Scientist: The target is a sulfotransferase domain-containing protein from the Bacteroidota/Chlorobiota group.

Target sequence: MLPTFLGIGVNKAGTTWLHNLLASHPHIWMPRRRKEINFFTRHYEKGIDWYRRFFPDSAEASRYQVVGEYTPAYLYDDRCPARIAEIPTVQQFLLSLRNPVERLYSAYGHKVRNRNYRDSFETFLDEHPHQIDRGRYATHLKPYLQQFDREQFLILRFEKLFSDETATRQTIAAFLSIDPKRFPDNTGARRRNATFVPRFQRAFAAAQSVIRMMKKWEMGRVLGLLQRSGLGPFLKRLFGRQGKEEVLPDMASETRTRLAEHYAPEIEELEALTGMDFSIWKRDLPL

Starting minibinder: MDDKLYTAEQLREWGYTDEQVDAYQLWAKAMAIVGGITPAEFNEFFYYNSDKIMDFQGLSEDDLN

The two are predicted to dock like this:
């Protein structure tokens, strides 16, 4: 079987929570082996038979009212609307949007906490212009709206997802034509142990450093020596820092104003394209 | 909770190449040594980060963030 709906964006806007909420419903199929399949982006050349493996077969499919997957990167890649349109089962899209200034600062904070990034937010902006581009929601949504109808999209505001979780569940259920009472009471809560846990991300970064060194030397020999020598605990302290969360300072007001002014035309166009009110993102604009 | 890594046979049945199976095993071992990550914790990380493990060489720094 192929999916009937796709979650398409955006990073840092509660998409892992949305994925886990969807996966908690007994009549929604979400992939069992991985999140973020990346078929219409990174893995498109693997072909449709590779993609089918993530979804139920004909015998199992009757248990589910909807079948989907959530890959936030699908919004940002202009190839995706045409590629998705070739899969006639895909009729519905979920999208969660966040104040683009706050989304951008959240991406910076992730890099500071999890990738040992030490430079300022302003240096981060200079070095990572694609992160600024990811907040251009109207620009990225236009190719989708040329290919698909507005009514095929459920667009959620991140800032409202958690203020009334019952309303969020009812909105999603109405859109997907499923029973909101079948969501378990506590699975809408943020899952912190898999994607937001700094310990896992720091362990990944530390392991990356070790693996890079091993590529210059004989890889198997180095790792075996580390295990036999008892240096593992020492390397754990050196590379894999214990799970302390860093508190980011408030964003400089001048930087916040510049970014708010930068995104203002995008927010206005987004309102025009979607018919939605995003006034909650405009409170920090200068008069 | 199964505190075991996926077997090479399971990963191949899921369509992973031998190189990807080797990468899974290498990353699981490296993260255990430097981060104290158990097999169950690694499989949970893998669920959310499969391309970071199985396709690491093809990822940019932005993909790793």
């Amino acid at each position: 079987m192929l999916p009937t709906f796709l979650g398409i964006g955006v990073n840092k806007a509660g998409t892992t929570w949305l994925h886990n909420l969807l996966a908690s419903h007994p009549h929604i199929w979400m992939p069992r082996r991985r999140k973020e399949i990346n078929f219409f982006t990174r893995h498109y050349e693997k072909g449709i038979d590779w993609y089918r493996r993530f979804f139920p077969d004909s015998a199992e499919a009757s248990r589910y009212q909807v079948v989907g997957e959530y890959t936030p990167a699908y919004l940002y890649d202009d190839r995706c609307p045409a590629r998705i349109a070739e899969i006639p089962t895909v009729q519905q899209f979920l999208l969660s949007l966040r104040n683009p200034v706050e989304r951008l600062y959240s991406a910076y904070g992730h890099k500071v906490r999890n990738r040992n990034y030490r430079d300022s937010f302003e240096t981060f902006l200079d070095e990572h212009p694609h992160q600024i581009d990811r907040g251009r929601y109207a620009t990225h949504l236009k190719p989708y709206l040329q290919q698909f109808d507005r009514e095929q999209f459920l667009i959620l505001r991140f800032e409202k997802l958690f203020s009334d979780e019952t309303a969020t569940r009812q909105t999603i259920a109405a859109f997907l034509s499923i029973d909101p009472k079948r969501f378990p009471d506590n699975t809408g809560a943020r899952r912190r142990n898999a994607t937001f846990v700094p310990r896992f991300q720091r362990a990944f970064a530390a392991a990356q450093s070790v693996i890079r060194m091993m590529k210059k030397w004989e890889m198997g020999r180095v790792l075996g020596l580390l295990q036999r020598s008892g240096l593992g605990p020492f390397l754990k302290r050196l590379f894999g820092r214990q799970g302390k969360e860093e508190v980011l300072p408030d964003m400089a007001s001048e930087t916040r104003t510049r970014l708010a002014e930068h995104y203002a035309p995008e927010i206005e166009e987004l309102e025009a394209l979607t018919g939605m009110d995003f006034s909650i993102w405009k409170r920090d604009l200068p008069l | 909770m199964d505190d075991k890594l996926y077997t090479a046979e399971q990963l191949r049945e899921w369509g992973y190449t031998d190189e990807q199976v080797d990468a899974y095993q290498l990353w699981a071992k490296a993260m255990a040594i430097v981060g104290g990550i158990t097999p169950a914790e690694f499989n949970e990380f893998f669920y959310y980060n499969s391309d970071k493990i199985m396709d690491f060489q093809g990822l940019s720094e932005d993909d790793l963030n």

Colleague: All structures and binding outcomes here are predictions from modelled interfaces, not measurements.

Scientist: What does Trp27→Ser + Leu59→Asp do to the binder?

Colleague: The pair is predicted to be neutral, so the starting design remains the baseline. In helix 2, Trp27 lies against target Phe204, Ala207, Gln208 and Ile211, whereas serine only grazes Ala207 and Ile211. Loop residue 59 loses most of its contact with target Arg42. The binder shifts, however, and new helix 1 contacts with target Arg34, Trp50 and Phe54 may compensate.

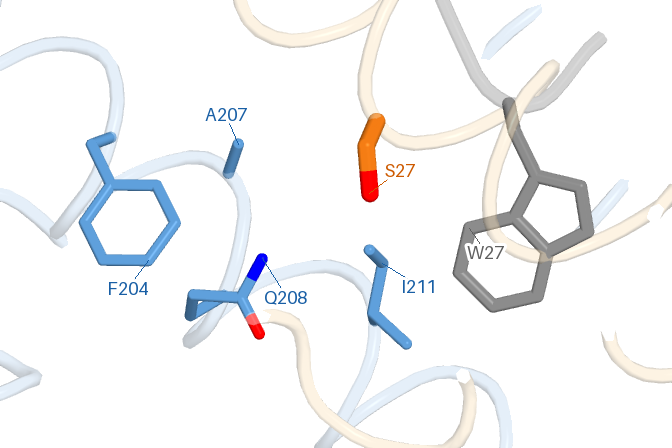
Trp27→Ser beside target Phe204, Ala207, Gln208 and Ile211, with the old side chain gray, the new one orange and target residues blue. Here and below, any dashes link polar atoms that lie close in one sampled model; the text follows the consensus of the predictions, so the two can differ.

Scientist: And Lys29→Tyr + Val34→Leu, both in helix 2?

Colleague: Predicted binding is about the same, and neither is kept. Leucine retains valine's contacts with target Ala206 and Ala207 and also reaches Val210. Lys29 only brushes target Gln227, and tyrosine finds no lasting partner. As the pose moves, helix 1 gains contacts while binder Ala30 and Met31 lose some, plausibly an even trade.

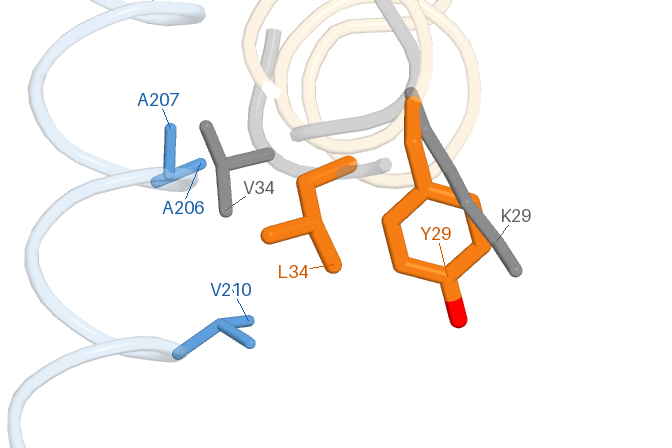
Val34→Leu and Lys29→Tyr with target Ala206, Ala207 and Val210, the old binder overlaid on the new pose.

Scientist: What about Ser50→Asn + Leu64→Phe?

Colleague: This is predicted to be neutral, leaving the baseline as it is. In helix 3, Asn50 adds a hydrogen bond to target Arg34, which serine simply rests against. In the tail, Phe64 keeps leucine's contact with target Phe204 and adds Arg115. But neighbouring Asn65 lets go of target His110 and Lys111, perhaps cancelling those gains.

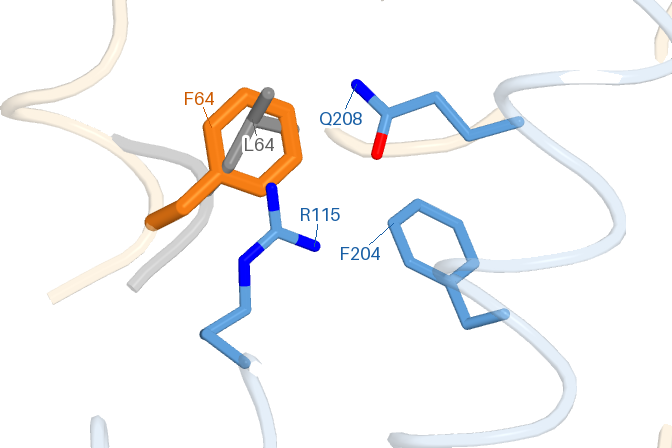
Leu64→Phe with target Arg115, Phe204 and Gln208.

Scientist: How does Phe56→Tyr + Asp62→Glu fare?

Colleague: Predicted binding is essentially unchanged, so the baseline stands. In helix 3, tyrosine preserves the ring's packing against target Phe204 and Gln208 and adds a hydrogen bond to Gln208. In the tail, the longer Glu62 still touches target His130 but loses aspartate's hydrogen bond to it.

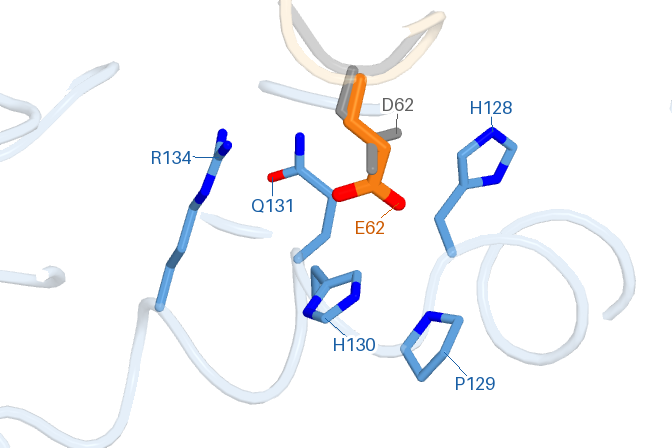
Asp62→Glu near target His128, Pro129, His130, Gln131 and Arg134.

Scientist: Suppose the round is Trp27→Phe + Asp51→Ser?

Colleague: Predicted binding is weaker, and the pair is dropped. It replaces the tryptophan on the target's Phe204–Ile211 surface and a helix 3 aspartate that forms a salt bridge with target Arg34 and hydrogen bonds with Asn38 and His43. No reliable pose emerges, so the new contacts are unknown. Since serine at 27 is tolerated in the first round, a smaller side chain there is not a sufficient explanation.

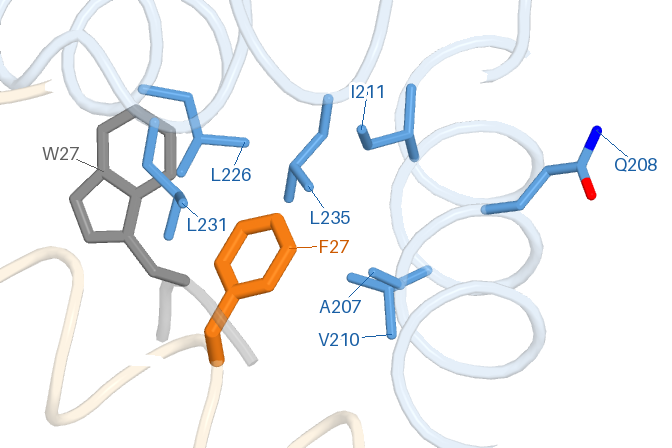
Trp27→Phe with target residues including Ala207, Gln208, Val210 and Ile211.

Scientist: What happens with Leu5→Tyr + Lys52→Asp?

Colleague: Predicted binding is stronger, and this becomes the baseline. Neither residue at position 5, near the N-terminus, has a lasting target contact. In helix 3, Lys52 leans on target Phe204, while aspartate only skims it, His110 and Asn114. The binder repositions: Glu13 and Trp14 make backbone hydrogen bonds to target Trp50 and Arg34, and Trp14 meets Phe54, though binder Tyr47 and Tyr48 lose contacts.

Removing a positive charge may suit this arginine-rich target. Still, similar helix 1 gains appear in neutral rounds, so the contacts don't fully explain the result.

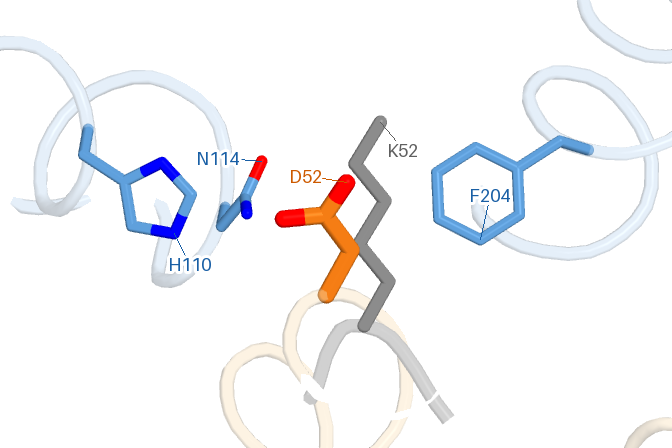
Lys52→Asp with target His110, Asn114 and Phe204, the old binder overlaid on the new pose.

Scientist: From that baseline, what does Glu41→Gln + Asp51→Trp give?

Colleague: The combination is predicted to be deleterious and is discarded. In helix 3, Gln41 keeps glutamate's contact with target Phe200 but loses Phe196 and the salt bridge to Arg199. Asp51 now sits near the like charge of target Glu36, and tryptophan replaces that with packing against Lys35 and Glu36. The pose shifts, though, and binder Asp55 loses its salt bridge to target Arg115. The missing charge pairs may outweigh any relief.

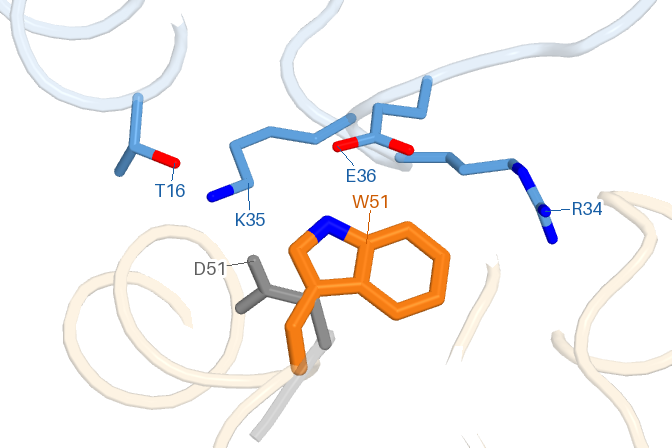
Asp51→Trp with target Thr16, Arg34, Lys35 and Glu36.

Scientist: And Lys29→Val + Leu64→Val?

Colleague: Predicted binding weakens, so the baseline holds. Val29 touches target Gln227 just as lysine does, while the shortened residue 64 hardly reaches target Arg42, which leucine rests on. That lost contact could matter, as could valine's poorer fit to a helix at 29, but this round can't separate them.

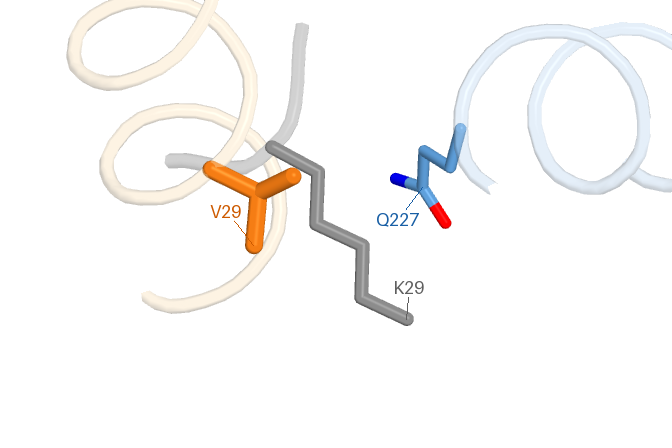
Lys29→Val beside target Gln227.

Scientist: How about Glu13→Asp + Asp51→Leu?

Colleague: These are predicted to be deleterious together and aren't carried forward. In helix 1, Asp13 retains the backbone hydrogen bond to target Trp50 and gains a salt bridge with Arg53. Leu51 removes the charge near target Glu36 but finds no steady partner. In the shifted pose, binder Glu41, Asp55 and Phe56 lose contacts with target Phe200, Arg115 and Gln208, respectively. Removing the acid at 51 evidently doesn't guarantee a gain.

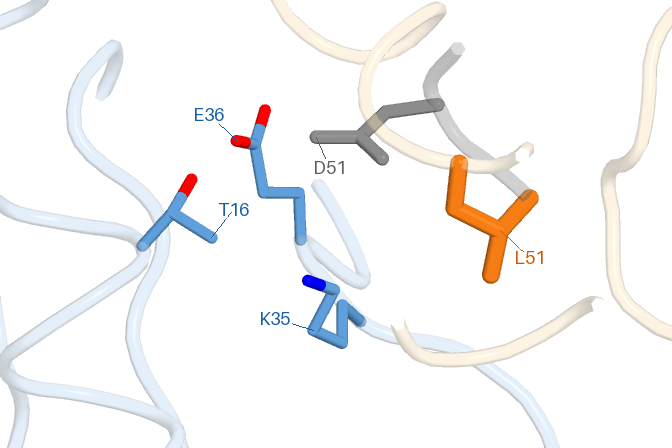
Asp51→Leu with target Thr16, Lys35 and Glu36.

Scientist: What comes of Gln20→Glu + Trp27→Ala in helix 2?

Colleague: Predicted binding is far weaker, and both are rejected. Gln20 only grazes target Arg42, whereas glutamate forms a salt bridge with Lys46. Alanine gives up all of tryptophan's packing on the target's Phe204–Ile211 surface, and the binder moves, losing the helix 1 contacts with target Arg34, Trp50 and Phe54. The Ser27 design gains those very contacts, so the cost of shrinking Trp27 may depend on whether helix 1 compensates.

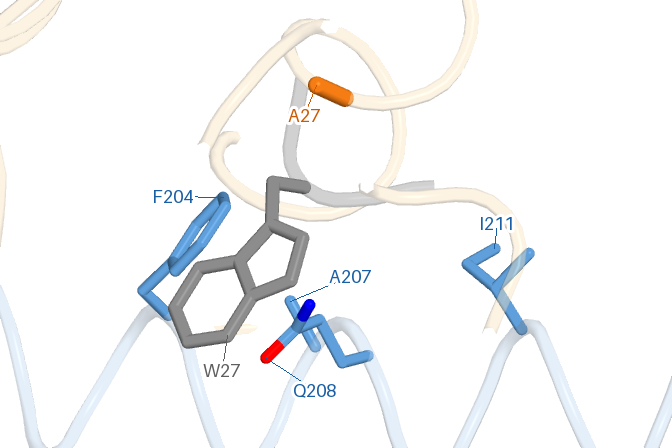
Trp27→Ala with target Phe204, Ala207, Gln208 and Ile211.

Scientist: What about Glu61→Asp + Asn65→Tyr in the tail?

Colleague: The prediction is weaker binding, so the baseline stays. Glu61 forms salt bridges with target Arg34 and Arg42. The shorter aspartate keeps Arg42 and hydrogen-bonds to Asn38, but loses Arg34 and sits near the target's acidic Glu36. Tyr65 lies more fully against Arg42 than asparagine does, while binder Asp55 loses its salt bridge to target Arg115. Glutamate's extra reach probably helps here.

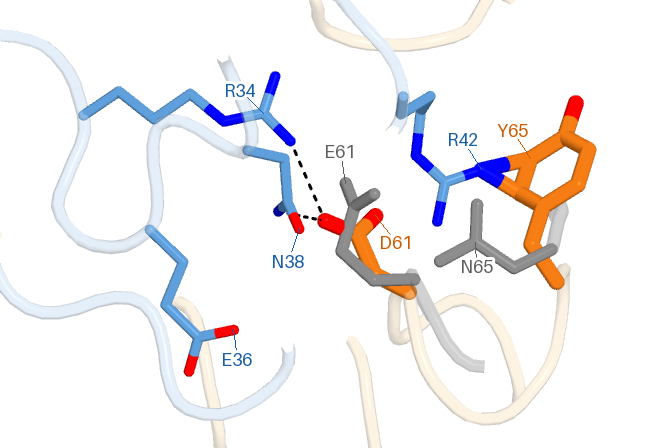
Glu61→Asp and Asn65→Tyr with target Arg34, Glu36, Asn38 and Arg42.

Scientist: And Glu13→Asp + Tyr16→Val?

Colleague: This is predicted to be strongly deleterious and is set aside. In the baseline, Glu13 makes its backbone hydrogen bond to target Trp50, and Tyr16, in the loop after helix 1, lies against target Arg34. The variant has no dependable pose to inspect. Aromatic rings pack well against arginine, so losing tyrosine is a plausible cause, although Asp13 also appears in an earlier unfavourable pair.

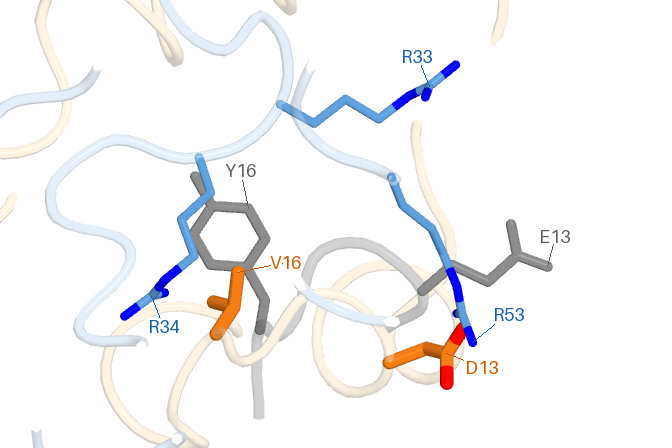
Glu13→Asp and Tyr16→Val with target Arg33, Arg34 and Arg53.

Scientist: What do Ala30→Leu + Gly35→Ser do in helix 2?

Colleague: They are predicted to be neutral, and the baseline is unchanged. Leucine touches the same target residues as alanine, Ala207 and Ile211. Serine settles against target Phe200, where glycine only brushes Arg199 and Ala203. Nearby contacts reshuffle, with binder Met31 gaining target Phe200 and binder Gly36 losing its backbone hydrogen bond to Arg199. The surface seems to accommodate the bulk without rewarding it.

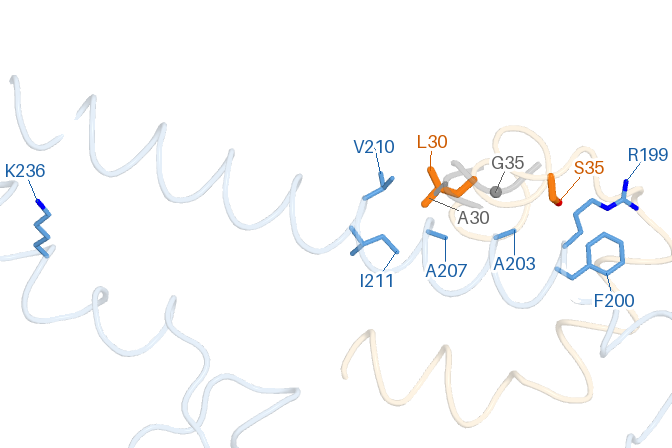
Ala30→Leu and Gly35→Ser with target residues including Arg199, Phe200, Ala203, Ala207 and Ile211.

Scientist: How does Tyr16→Leu + Phe56→Trp compare?

Colleague: Predicted binding is much weaker, so neither is adopted. Leu16 still touches target Arg34, though without an aromatic face. Phe56 nestles among target Asn114, Gln208, Ile211 and Arg212, but tryptophan only skims Asn114 and Arg115, suggesting that it fits that space poorly. Both substitutions at 16 accompany large predicted losses, yet neither comes alone.

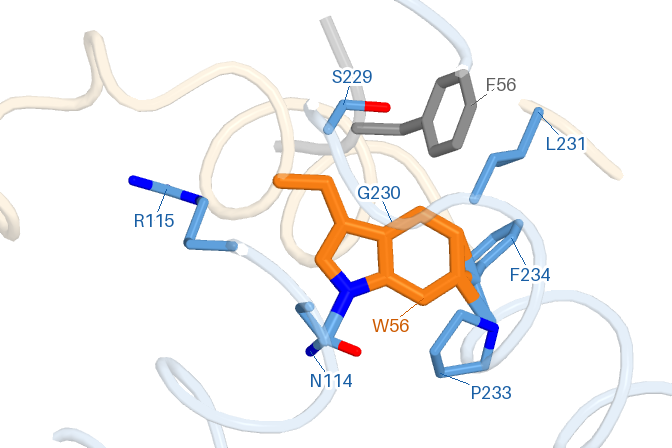
Phe56→Trp with target residues including Asn114 and Arg115.

Scientist: What about Trp14→Val + Asp51→Ser?

Colleague: The pair is predicted to be beneficial and becomes the baseline. In helix 1, valine keeps tryptophan's contacts with target Arg33 and Phe54 and its backbone hydrogen bond to Arg34, and adds packing against Arg34. Binder Glu13 gains a salt bridge to Arg33. Ser51 lightly touches target Glu36 without aspartate's repelling charge.

Ser51 also appears in an unfavourable round, but there it accompanies Phe27 and replaces an aspartate paired with target Arg34. Its value may depend on the pose, and Val14 could account for the gain.

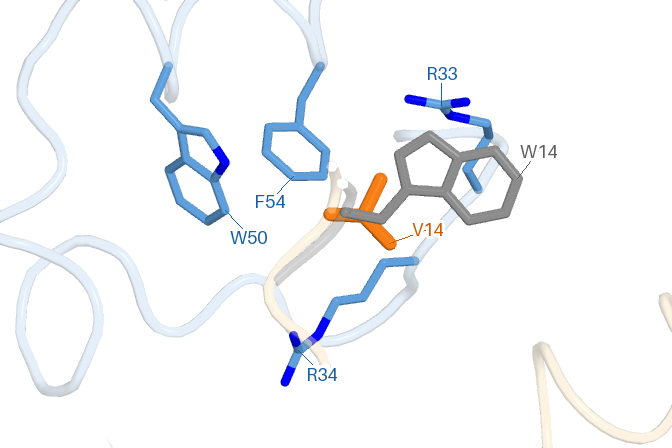
Trp14→Val with target Arg33, Arg34, Trp50 and Phe54.

Scientist: And Tyr48→Trp + Gln57→Met in helix 3?

Colleague: Predicted binding is stronger, and both are kept. Tyr48 rests only on target Asn20, while the broader tryptophan also reaches Thr16, His19, Lys35 and Asn193. Gln57 just grazes target Ile211 and Lys215, whereas methionine lies against Lys215, presumably along its hydrocarbon stem. Binder Asp52 gains a backbone hydrogen bond to target Asn114, and Glu61 gains hydrogen bonds to Asn38 and His43. Fuller packing is a likely reason, though the credit can't be divided.

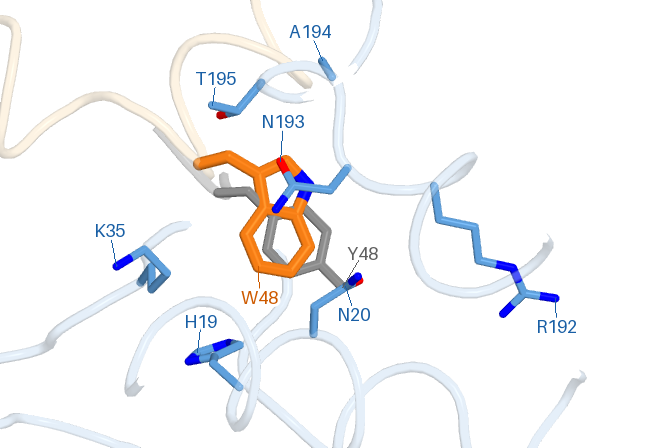
Tyr48→Trp with target residues including His19, Asn20, Lys35 and Asn193.

Scientist: Which design is best overall?

Colleague: That one, carrying Leu5→Tyr + Trp14→Val + Tyr48→Trp + Asp51→Ser + Lys52→Asp + Gln57→Met. Its predicted binding is far stronger than the starting design's, with a confidently modelled interface.

Final sequence: MDDKYYTAEQLREVGYTDEQVDAYQLWAKAMAIVGGITPAEFNEFFYWNSSDIMDFMGLSEDDLN

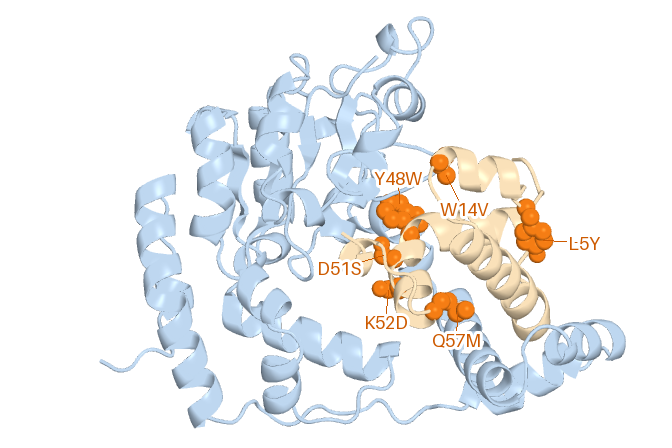
The final complex, with the target pale blue, the binder pale orange and side chains that differ from the start as orange spheres.

Scientist: So what does this target want from a binder?

Colleague: The predictions favor nonpolar side chains along the target's Phe200–Ile211 surface, supplied by binder Trp27, Ala30, Met31, Val34, Ile37, Phe45 and Phe56. Around the target's Pro31–Lys35 loop, they favor aromatics at binder positions 16, 47 and 48, with a compact valine sufficing at 14. Met57 adds packing on target Lys215.

They also favor acids that reach the target's arginines: binder Glu13 to Arg33, Glu41 to Arg199, Asp55 to Arg115 and Glu61 to Arg34. Beside target Glu36, the best design has a small, uncharged Ser51, which forms a hydrogen bond there.

They argue against an acid crowding Glu36, large nonpolar residues at 51, tryptophan at 56, alanine at 27, losing the ring at 16 or the charge at 41, and shortening 61 or 64. Because the substitutions come in pairs and the pose can move, each preference remains an inference.